# A minibinder for an AraC/XylS-type helix-turn-helix protein

A phenylalanine in a loop, with tyrosines nearby, marks this site on an HTH AraC/XylS-type domain-containing protein from Balneolaceae. The binder has 63 residues, with a long loop between the first two of its three helices. All structures and shifts in binding are computed predictions, unconfirmed by measurement.

Target: MRQIDKYIQRLIDEYKKQLSKPNPKWPPDVQKALIGIHDHLFDQKLTVQWLLKNCYISNKNFSGKFKYYVGFGVKQYILTHRLQLSKKLLLKCENHRLSISEVGFEVGFSNYASFNRAFNKAFGSPPGKWLKGSGNEAASESE

Starting binder: DFLAEMKIHILRGPPGAPLVGKEAKEFAEFAKKYAKEIESAKTIKELNKLLQKLFKEFLKSRQ

Co-folded model of the target and the binder:
């Protein structure tokens, strides 16, 4: 395993530790779905259909139910978390020569085009352009 | 009630929003600018529509 792979896994683990537990007042299937999403958040296999099967959810309008209680749809929830971690990977791994497409794969996208489109839709620019702009702002960043 | 609970969670970095850490805190600070609108929501659907609008604006404001 490459040293960068261990570093990426650490960043993933740190991100996942910050994830909130489900609200105990939510219906059991919504709580179970959130846990299932969090457990597999950055795995490429996690799709809405995979989640429903893995959690034994047969309600065909489950995405609407999830959105009602959580405030965000299942697909939106997954994609946004993936994109948030991708920003951290882009910034933290810039000097490790991790390509834009490799970042997309690490957060669960199956191809670069999908990652690029989703990132642009969420943040208003493609990941490469975003990284160059953030590099200027991040240069004065401190702990 | 659940509506009131959701309003509190939005303003404090709600657990349902797909953000963590610093970004969740920043969104909560951003959302405070709209506290009157958030408090005035009468239904979960109204609150969720507002939440979606604020969230999209927040994500794009980072550019």
């Amino acid at each position: 395993m490459r040293q960068i792979d261990k570093y990426i896994q650490r960043l993933i683990d740190e991100y996942k530790k910050q994830l909130s537990k489900p609200n105990p007042k939510w219906p059991p299937d919504v709580q179970k779905a959130l846990i299932g999403i969090h457990d597999h958040l950055f795995d490429q296999k996690l799709t809405v259909q995979w989640l429903l099967k893995n959690c034994y959810i047969s309600n065909k309008n489950f995405s609407g139910k999830f959105k009602y209680y959580v405030g965000f749809g299942v697909k939106q929830y997954i994609l946004t978390h993936r994109l948030q971690l991708s920003k951290k990977l882009l910034l933290k791994c810039e000097n490790h020569r991790l390509s834009i497409s490799e970042v997309g794969f690490e957060v669960g996208f199956s191809n670069y085009a999908s990652f690029n489109r989703a990132f642009n839709k969420a943040f208003g620019s493609p990941p490469g352009k975003w990284l160059k702009g953030s590099g200027n702002e991040a240069a004065s960043e401190s702990e | 009630d659940f509506l009131a609970e959701m309003k509190i969670h939005i303003l404090r970095g709600p657990p349902g929003a797909p953000l963590v850490g610093k970004e969740a805190k920043e969104f909560a600070e951003f959302a405070k600018k709209y506290a009157k609108e958030i408090e005035s929501a009468k239904t979960i659907k109204e609150l969720n529509k507002l939440l979606q609008k604020l969230f999209k604006e927040f994500l794009k404001s980072r550019q």

That phenylalanine is the target's Phe72. Each step changes the parent sequence, meaning the best binder so far.

## The binder's third helix

What does Leu51Ala do to predicted affinity? It lowers it sharply, and the parent stays. Binder Leu51 rests against target Phe72, whereas the alanine variant finds no reliable binding position. A methyl group probably cannot cover the ring as leucine does.

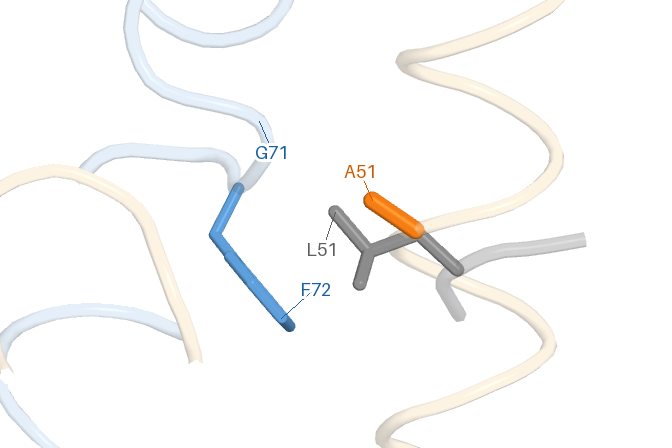
Leu51Ala near target Gly71 and Phe72, with the old side chain gray, the new one orange and target residues blue. Here and below, any dashes link polar atoms that lie close in one sampled model; only those that persist from model to model count as bonds in the text.

True or false: Gln52Trp + Leu59Lys + Lys60Met + Arg62Ala binds about as well as the parent? False; predicted binding is far worse, and the changes are dropped. Binder Gln52 lies against target Phe72 and hydrogen-bonds to Gln76 and the Gly71 backbone, while Leu59 meets target Phe123. Binder Lys60 and Arg62 only graze the surface. The variant's placement is uncertain. Lost hydrogen bonds or a charge against Phe123 could be responsible.

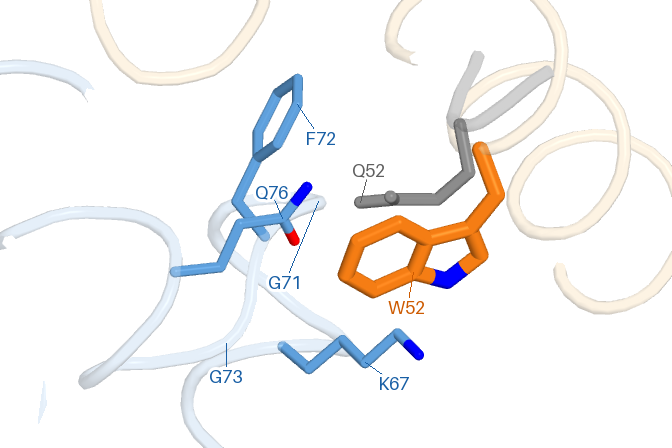
Gln52Trp, overlaid on the parent's pose, near target Gly71, Phe72 and Gln76.

## The binder's loop

How would you characterise Gly16Lys + Pro18Ala + Val20Glu? Strongly unfavourable for predicted binding, so the parent stands. Binder Pro18 nestles among target Phe72, Tyr77, Thr80 and His81, Val20 touches target Tyr15, Gln18 and Leu19, and Gly16 makes only glancing contact. No dependable complex emerges. Removing proline's ring and charging a largely nonpolar contact are both plausible causes.

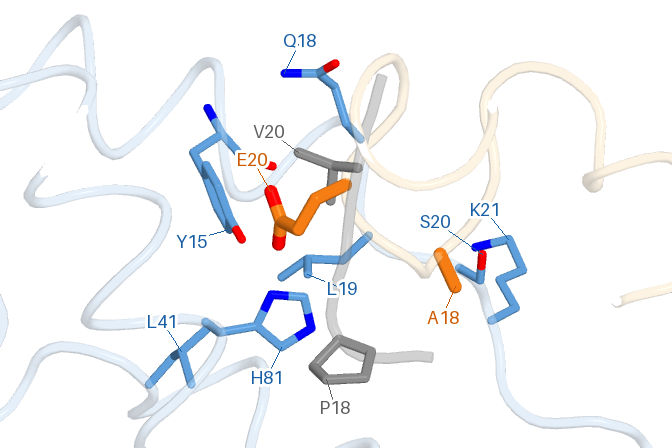
Pro18Ala and Val20Glu, overlaid on the parent's pose, near target Tyr15, Gln18, Leu19 and His81.

Could you say whether Val20Tyr + Ile44Lys + Lys60Arg is favourable? No, modelled binding falls steeply, and the set is discarded. A bulky ring replaces the compact Val20, and a charge replaces Ile44, which leans on target Tyr68. Either might explain why the variant cannot be placed with confidence, while the swap at peripheral position 60 looks milder.

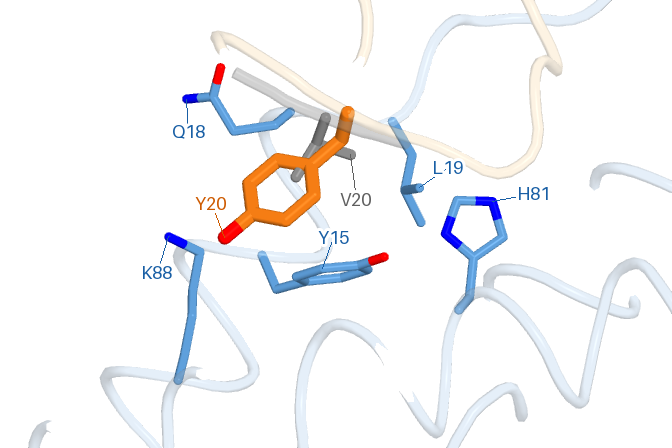
Val20Tyr near target Tyr15, Gln18 and Leu19.

## The second helix and target Gln18

Is Ala24Arg predicted to bind more strongly? Yes, and it becomes the parent sequence. Alanine in the binder's second helix has no lasting contact with the target, but arginine reaches across to hydrogen-bond with the Gln18 backbone. That bond apparently outweighs the loss of binder Leu19's contact with target Gln84.

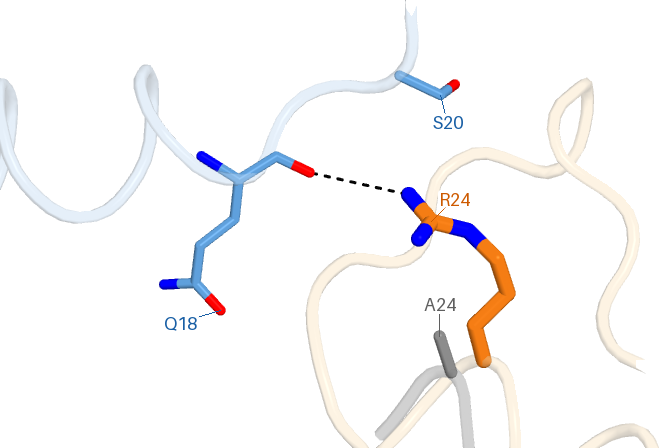
Ala24Arg near target Gln18 and Ser20.

What does Arg24Met do to expected affinity? It lowers it greatly, so arginine stays. Methionine is long but cannot donate the hydrogen bond to target Gln18, and the complex becomes uncertain. Alanine also lacks that bond yet allows a defined interface, so the contacts do not explain the whole drop.

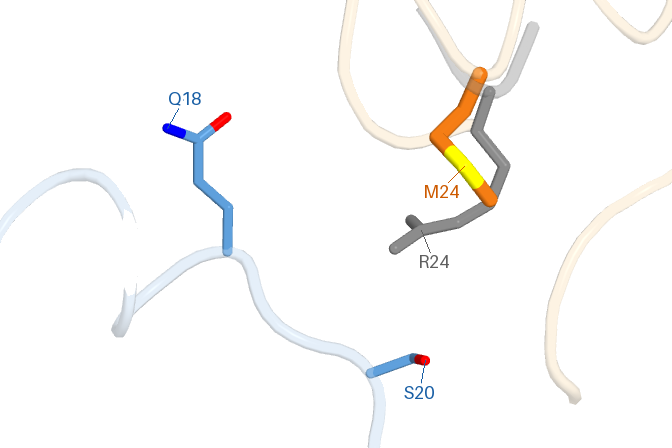
Arg24Met, overlaid on the parent's pose, near target Gln18 and Ser20.

Is it true that Phe2Leu + Pro18Lys + Arg24Ile and the parent bind about equally? No, the variant is predicted to bind far worse and is set aside. It shrinks the binder side chain touching target Trp26 and Tyr69, puts a charge in proline's aromatic niche and removes arginine's hydrogen bond. No convincing arrangement results, and the blame cannot be divided.

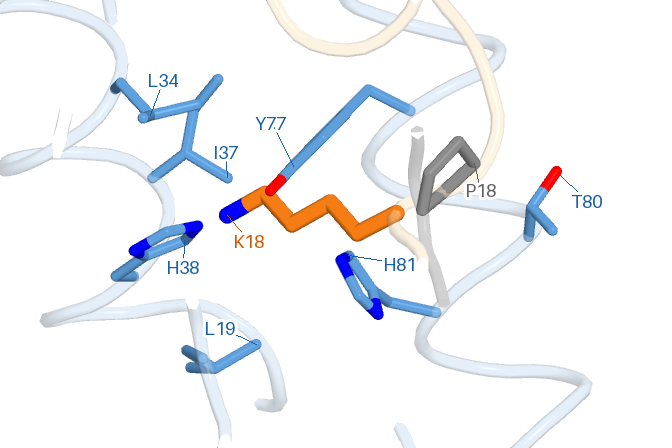
Pro18Lys, overlaid on the parent's pose, near target Tyr77, Thr80 and His81.

## The first and third helices

How would you describe Phe2Ile + Glu5Asn + Ile44Phe + Leu51Phe? Very unfavourable: computed binding suffers, and the parent is kept. Binder Ile2 only brushes target Tyr68 and Tyr69, and Asn5 loses glutamate's hydrogen bond to target Asn23 and salt bridge with Lys25. The new phenylalanines still meet target Tyr68 and Phe72, and binder Lys60 gains Phe123. However, binder Arg24 and Asn48 lose their hydrogen bonds to the target backbone at Gln18, Lys67 and Tyr68. Perhaps the larger rings shift the binder out of register.

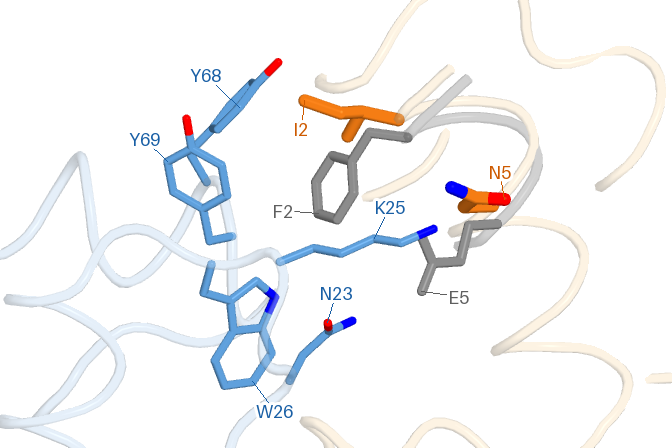
Phe2Ile and Glu5Asn near target Asn23, Lys25, Trp26, Tyr68 and Tyr69.

Would you call Leu11Lys + Phe30Tyr + Phe55Leu + Lys56Ala favourable? Yes, predicted binding improves, and all four changes enter the parent sequence. Only position 55 has steady target contact, and leucine there keeps Phe72 while giving up Thr80. Elsewhere, binder Phe2 trades target Trp26 for Tyr68, Leu19 regains target Gln84, and Asn48 settles against target Gly71. Hydrogen bonds from binder Glu5 to target Asn23 and from Gly21 to target Gln18 disappear. These mixed shifts single out no cause.

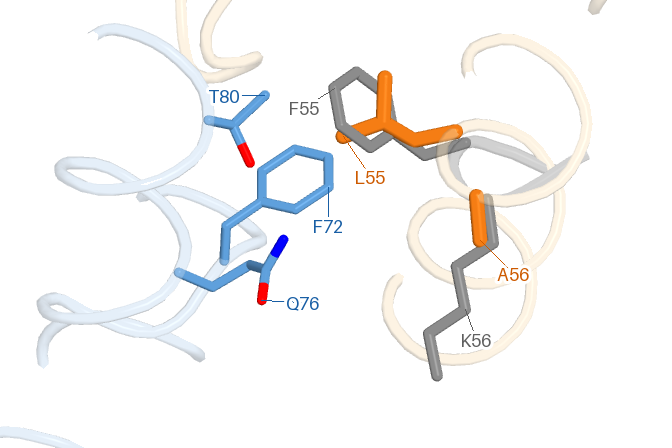
Phe55Leu and Lys56Ala near target Phe72, Gln76 and Thr80.

## The loop and its surroundings

Is Pro18Ala + Leu19Val + Val20Leu + Ile44Glu expected to bind more strongly? No, far more weakly, and it goes no further. Three consecutive loop residues that touch the target are reshaped, including Leu19 against Gln84, while a carboxylate replaces the hydrocarbon facing target Tyr68. The variant has no trustworthy placement, perhaps because the loop's fit depends on shape as well as hydrophobicity.

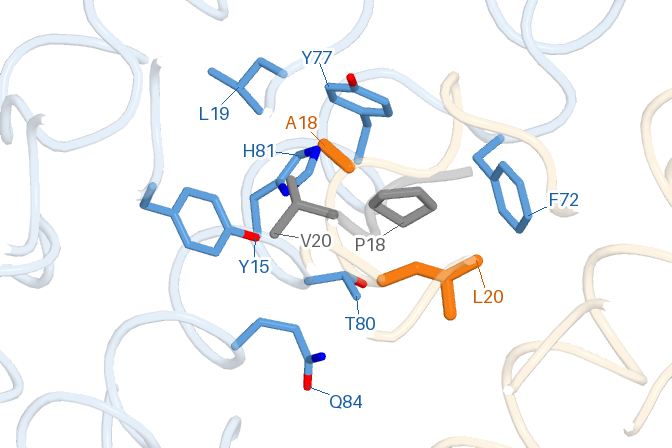
Pro18Ala and Val20Leu, overlaid on the parent's pose, near target Tyr15, Leu19, Phe72 and Tyr77.

What does Gly21Tyr do to modelled affinity? It cuts it severely, so glycine remains. Binder Gly21 only skims target Gln18 in this parent, yet tyrosine leaves the complex poorly defined. The loop may need glycine's backbone freedom, or there may be no room for a ring.

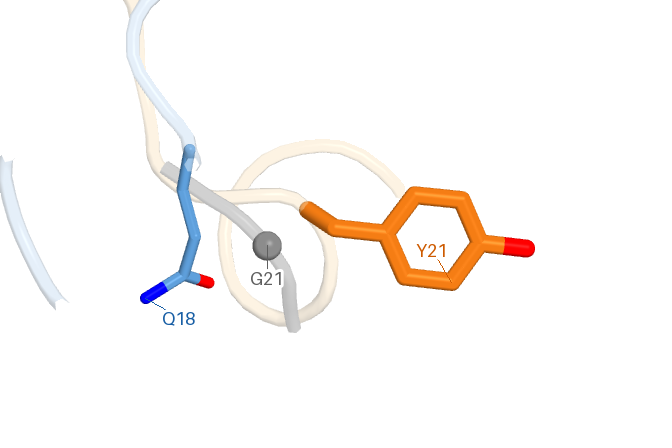
Gly21Tyr, overlaid on the parent's pose, near target Gln18.

True or false: Pro18Glu binds about as well as the parent? False; it is predicted to bind far worse, and proline is retained. With glutamate facing target Phe72, Tyr77, Thr80 and His81, no reliable complex forms in the prediction. This lone change suggests that the niche suits a compact nonpolar ring that also stiffens the loop, consistent with the earlier sets containing alanine or lysine here.

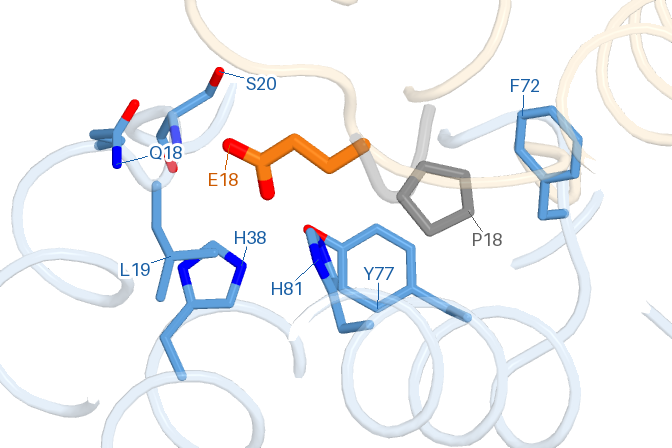
Pro18Glu, overlaid on the parent's pose, near target Phe72, Tyr77 and His81.

How would you characterise Phe2Leu + Pro14Ala + Ala17Ile? Favourable: predicted binding improves, and this becomes the parent sequence. Binder Leu2 keeps target Tyr69 but releases Tyr68, and position 14 stays clear of the target. Ile17 only grazes target Phe72, Tyr77 and His81, whereas alanine sits against Phe72. Binder Glu5 gains contact with target Lys25. The contacts do not clearly explain the gain, but leucine is evidently acceptable at position 2 in this setting.

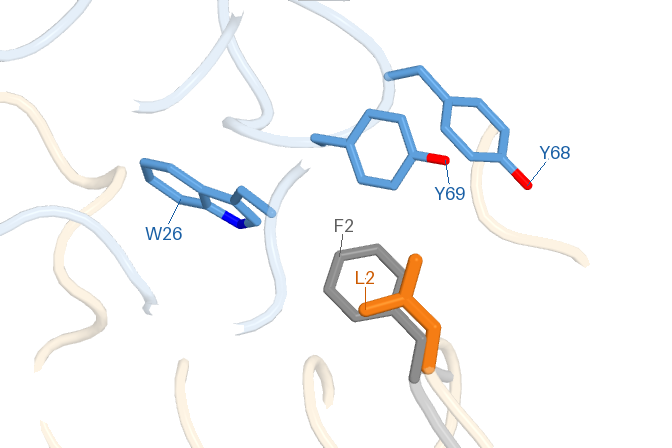
Phe2Leu near target Trp26, Tyr68 and Tyr69.

Could you say whether Pro18Ala + Gly21Val + Leu51Pro helps? No, expected binding is much weaker, and the parent is unchanged. Pro18 and Leu51 both touch target Phe72, and Gly21's backbone again hydrogen-bonds to target Gln18 in this parent. The variant's position is unresolved. It alters three sensitive sites, and proline may also distort the third helix.

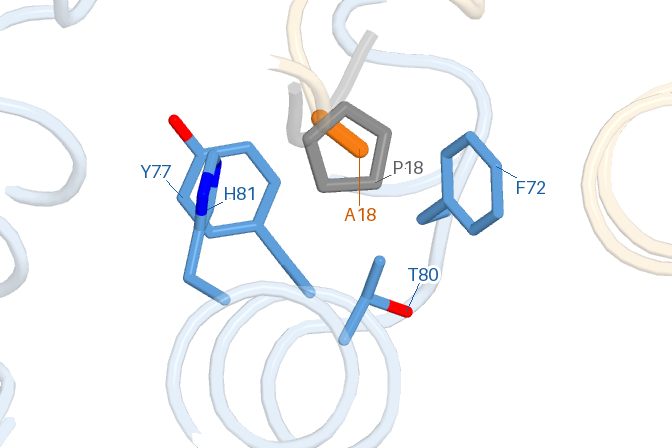
Pro18Ala near target Phe72, Tyr77, Thr80 and His81.

## Along the third helix

Is Lys60Ala predicted to bind more strongly? No, it appears comparable, so the parent keeps lysine. Lysine's contact with target Phe123 gives way to a hydrogen bond between the backbones of binder Ala60 and target Ala122. Either the two offset each other or this edge contributes little.

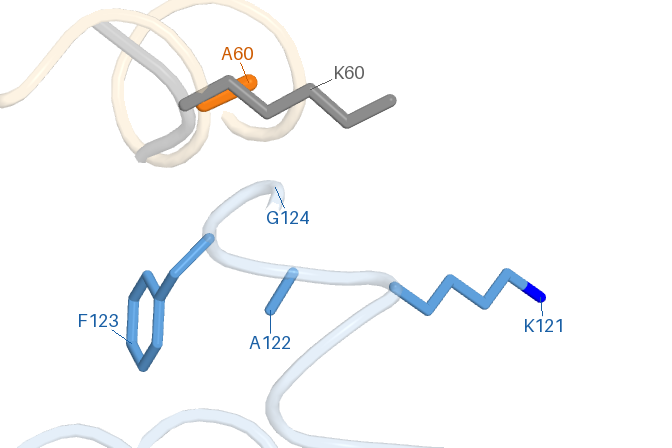
Lys60Ala near target Ala122 and Phe123.

What does Asn48Asp + Leu51Val + Leu55Ile do to predicted affinity? It lowers it drastically, and the changes are rejected. Binder Asn48 hydrogen-bonds to the backbone of target Lys67 and Tyr68, and aspartate lacks its donor group. Valine and isoleucine branch close to the backbone and may cover target Phe72 less well than the leucines. The variant cannot be placed reliably, leaving these explanations unseparated.

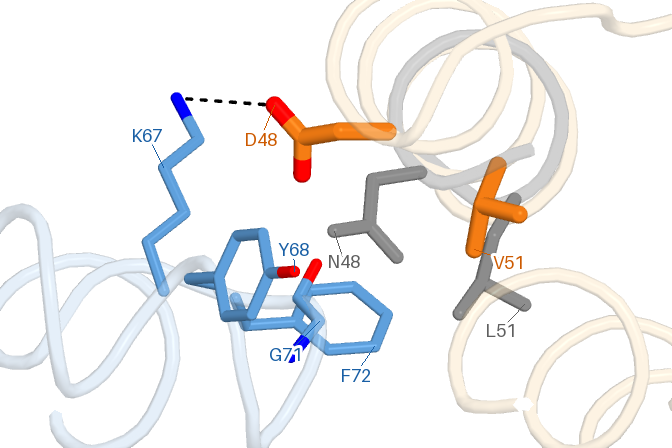
Asn48Asp and Leu51Val near target Lys67, Tyr68, Gly71 and Phe72.

## What this target wants

The best design carries Phe2Leu + Leu11Lys + Pro14Ala + Ala17Ile + Ala24Arg + Phe30Tyr + Phe55Leu + Lys56Ala. It is predicted to bind far better than the start, with a confidently modelled interface.

Final binder: DLLAEMKIHIKRGAPGIPLVGKERKEFAEYAKKYAKEIESAKTIKELNKLLQKLLAEFLKSRQ

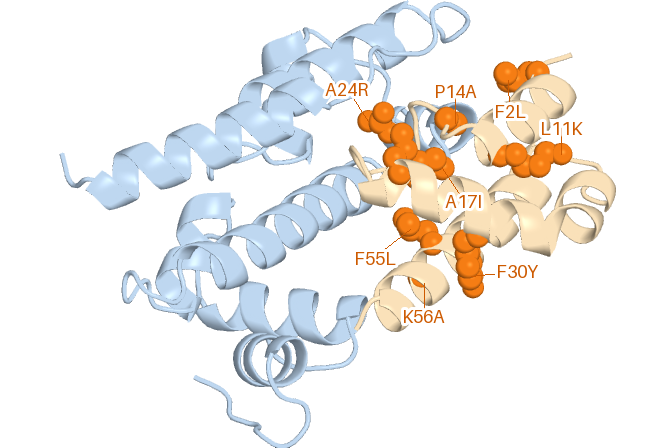
The final complex, with the target pale blue, the binder pale orange and side chains that differ from the start as orange spheres.

The predictions favour surrounding target Phe72 with binder Pro18, Leu51, Gln52 and Leu55. They also favour glycine at binder position 21 and arginine at 24, which ends up hydrogen-bonded to target Ser20 as well as the Gln18 backbone. Single changes support the choices at 18, 21, 24 and 51.

Evidence from combined changes and contacts favours hydrogen-bond donors at binder positions 48 and 52, and glutamate at 5 opposite target Lys25. It points to aliphatic side chains at 2, 20, 44 and 59, facing target Tyr69, Tyr15, Tyr68 and Phe123 respectively. Position 60 accepts lysine or alanine.

The predictions disfavour charge at binder position 18, bulk at 21, a nonpolar replacement for Arg24 and a shortened side chain at 51. More tentatively, they argue against charge at 20 or 44.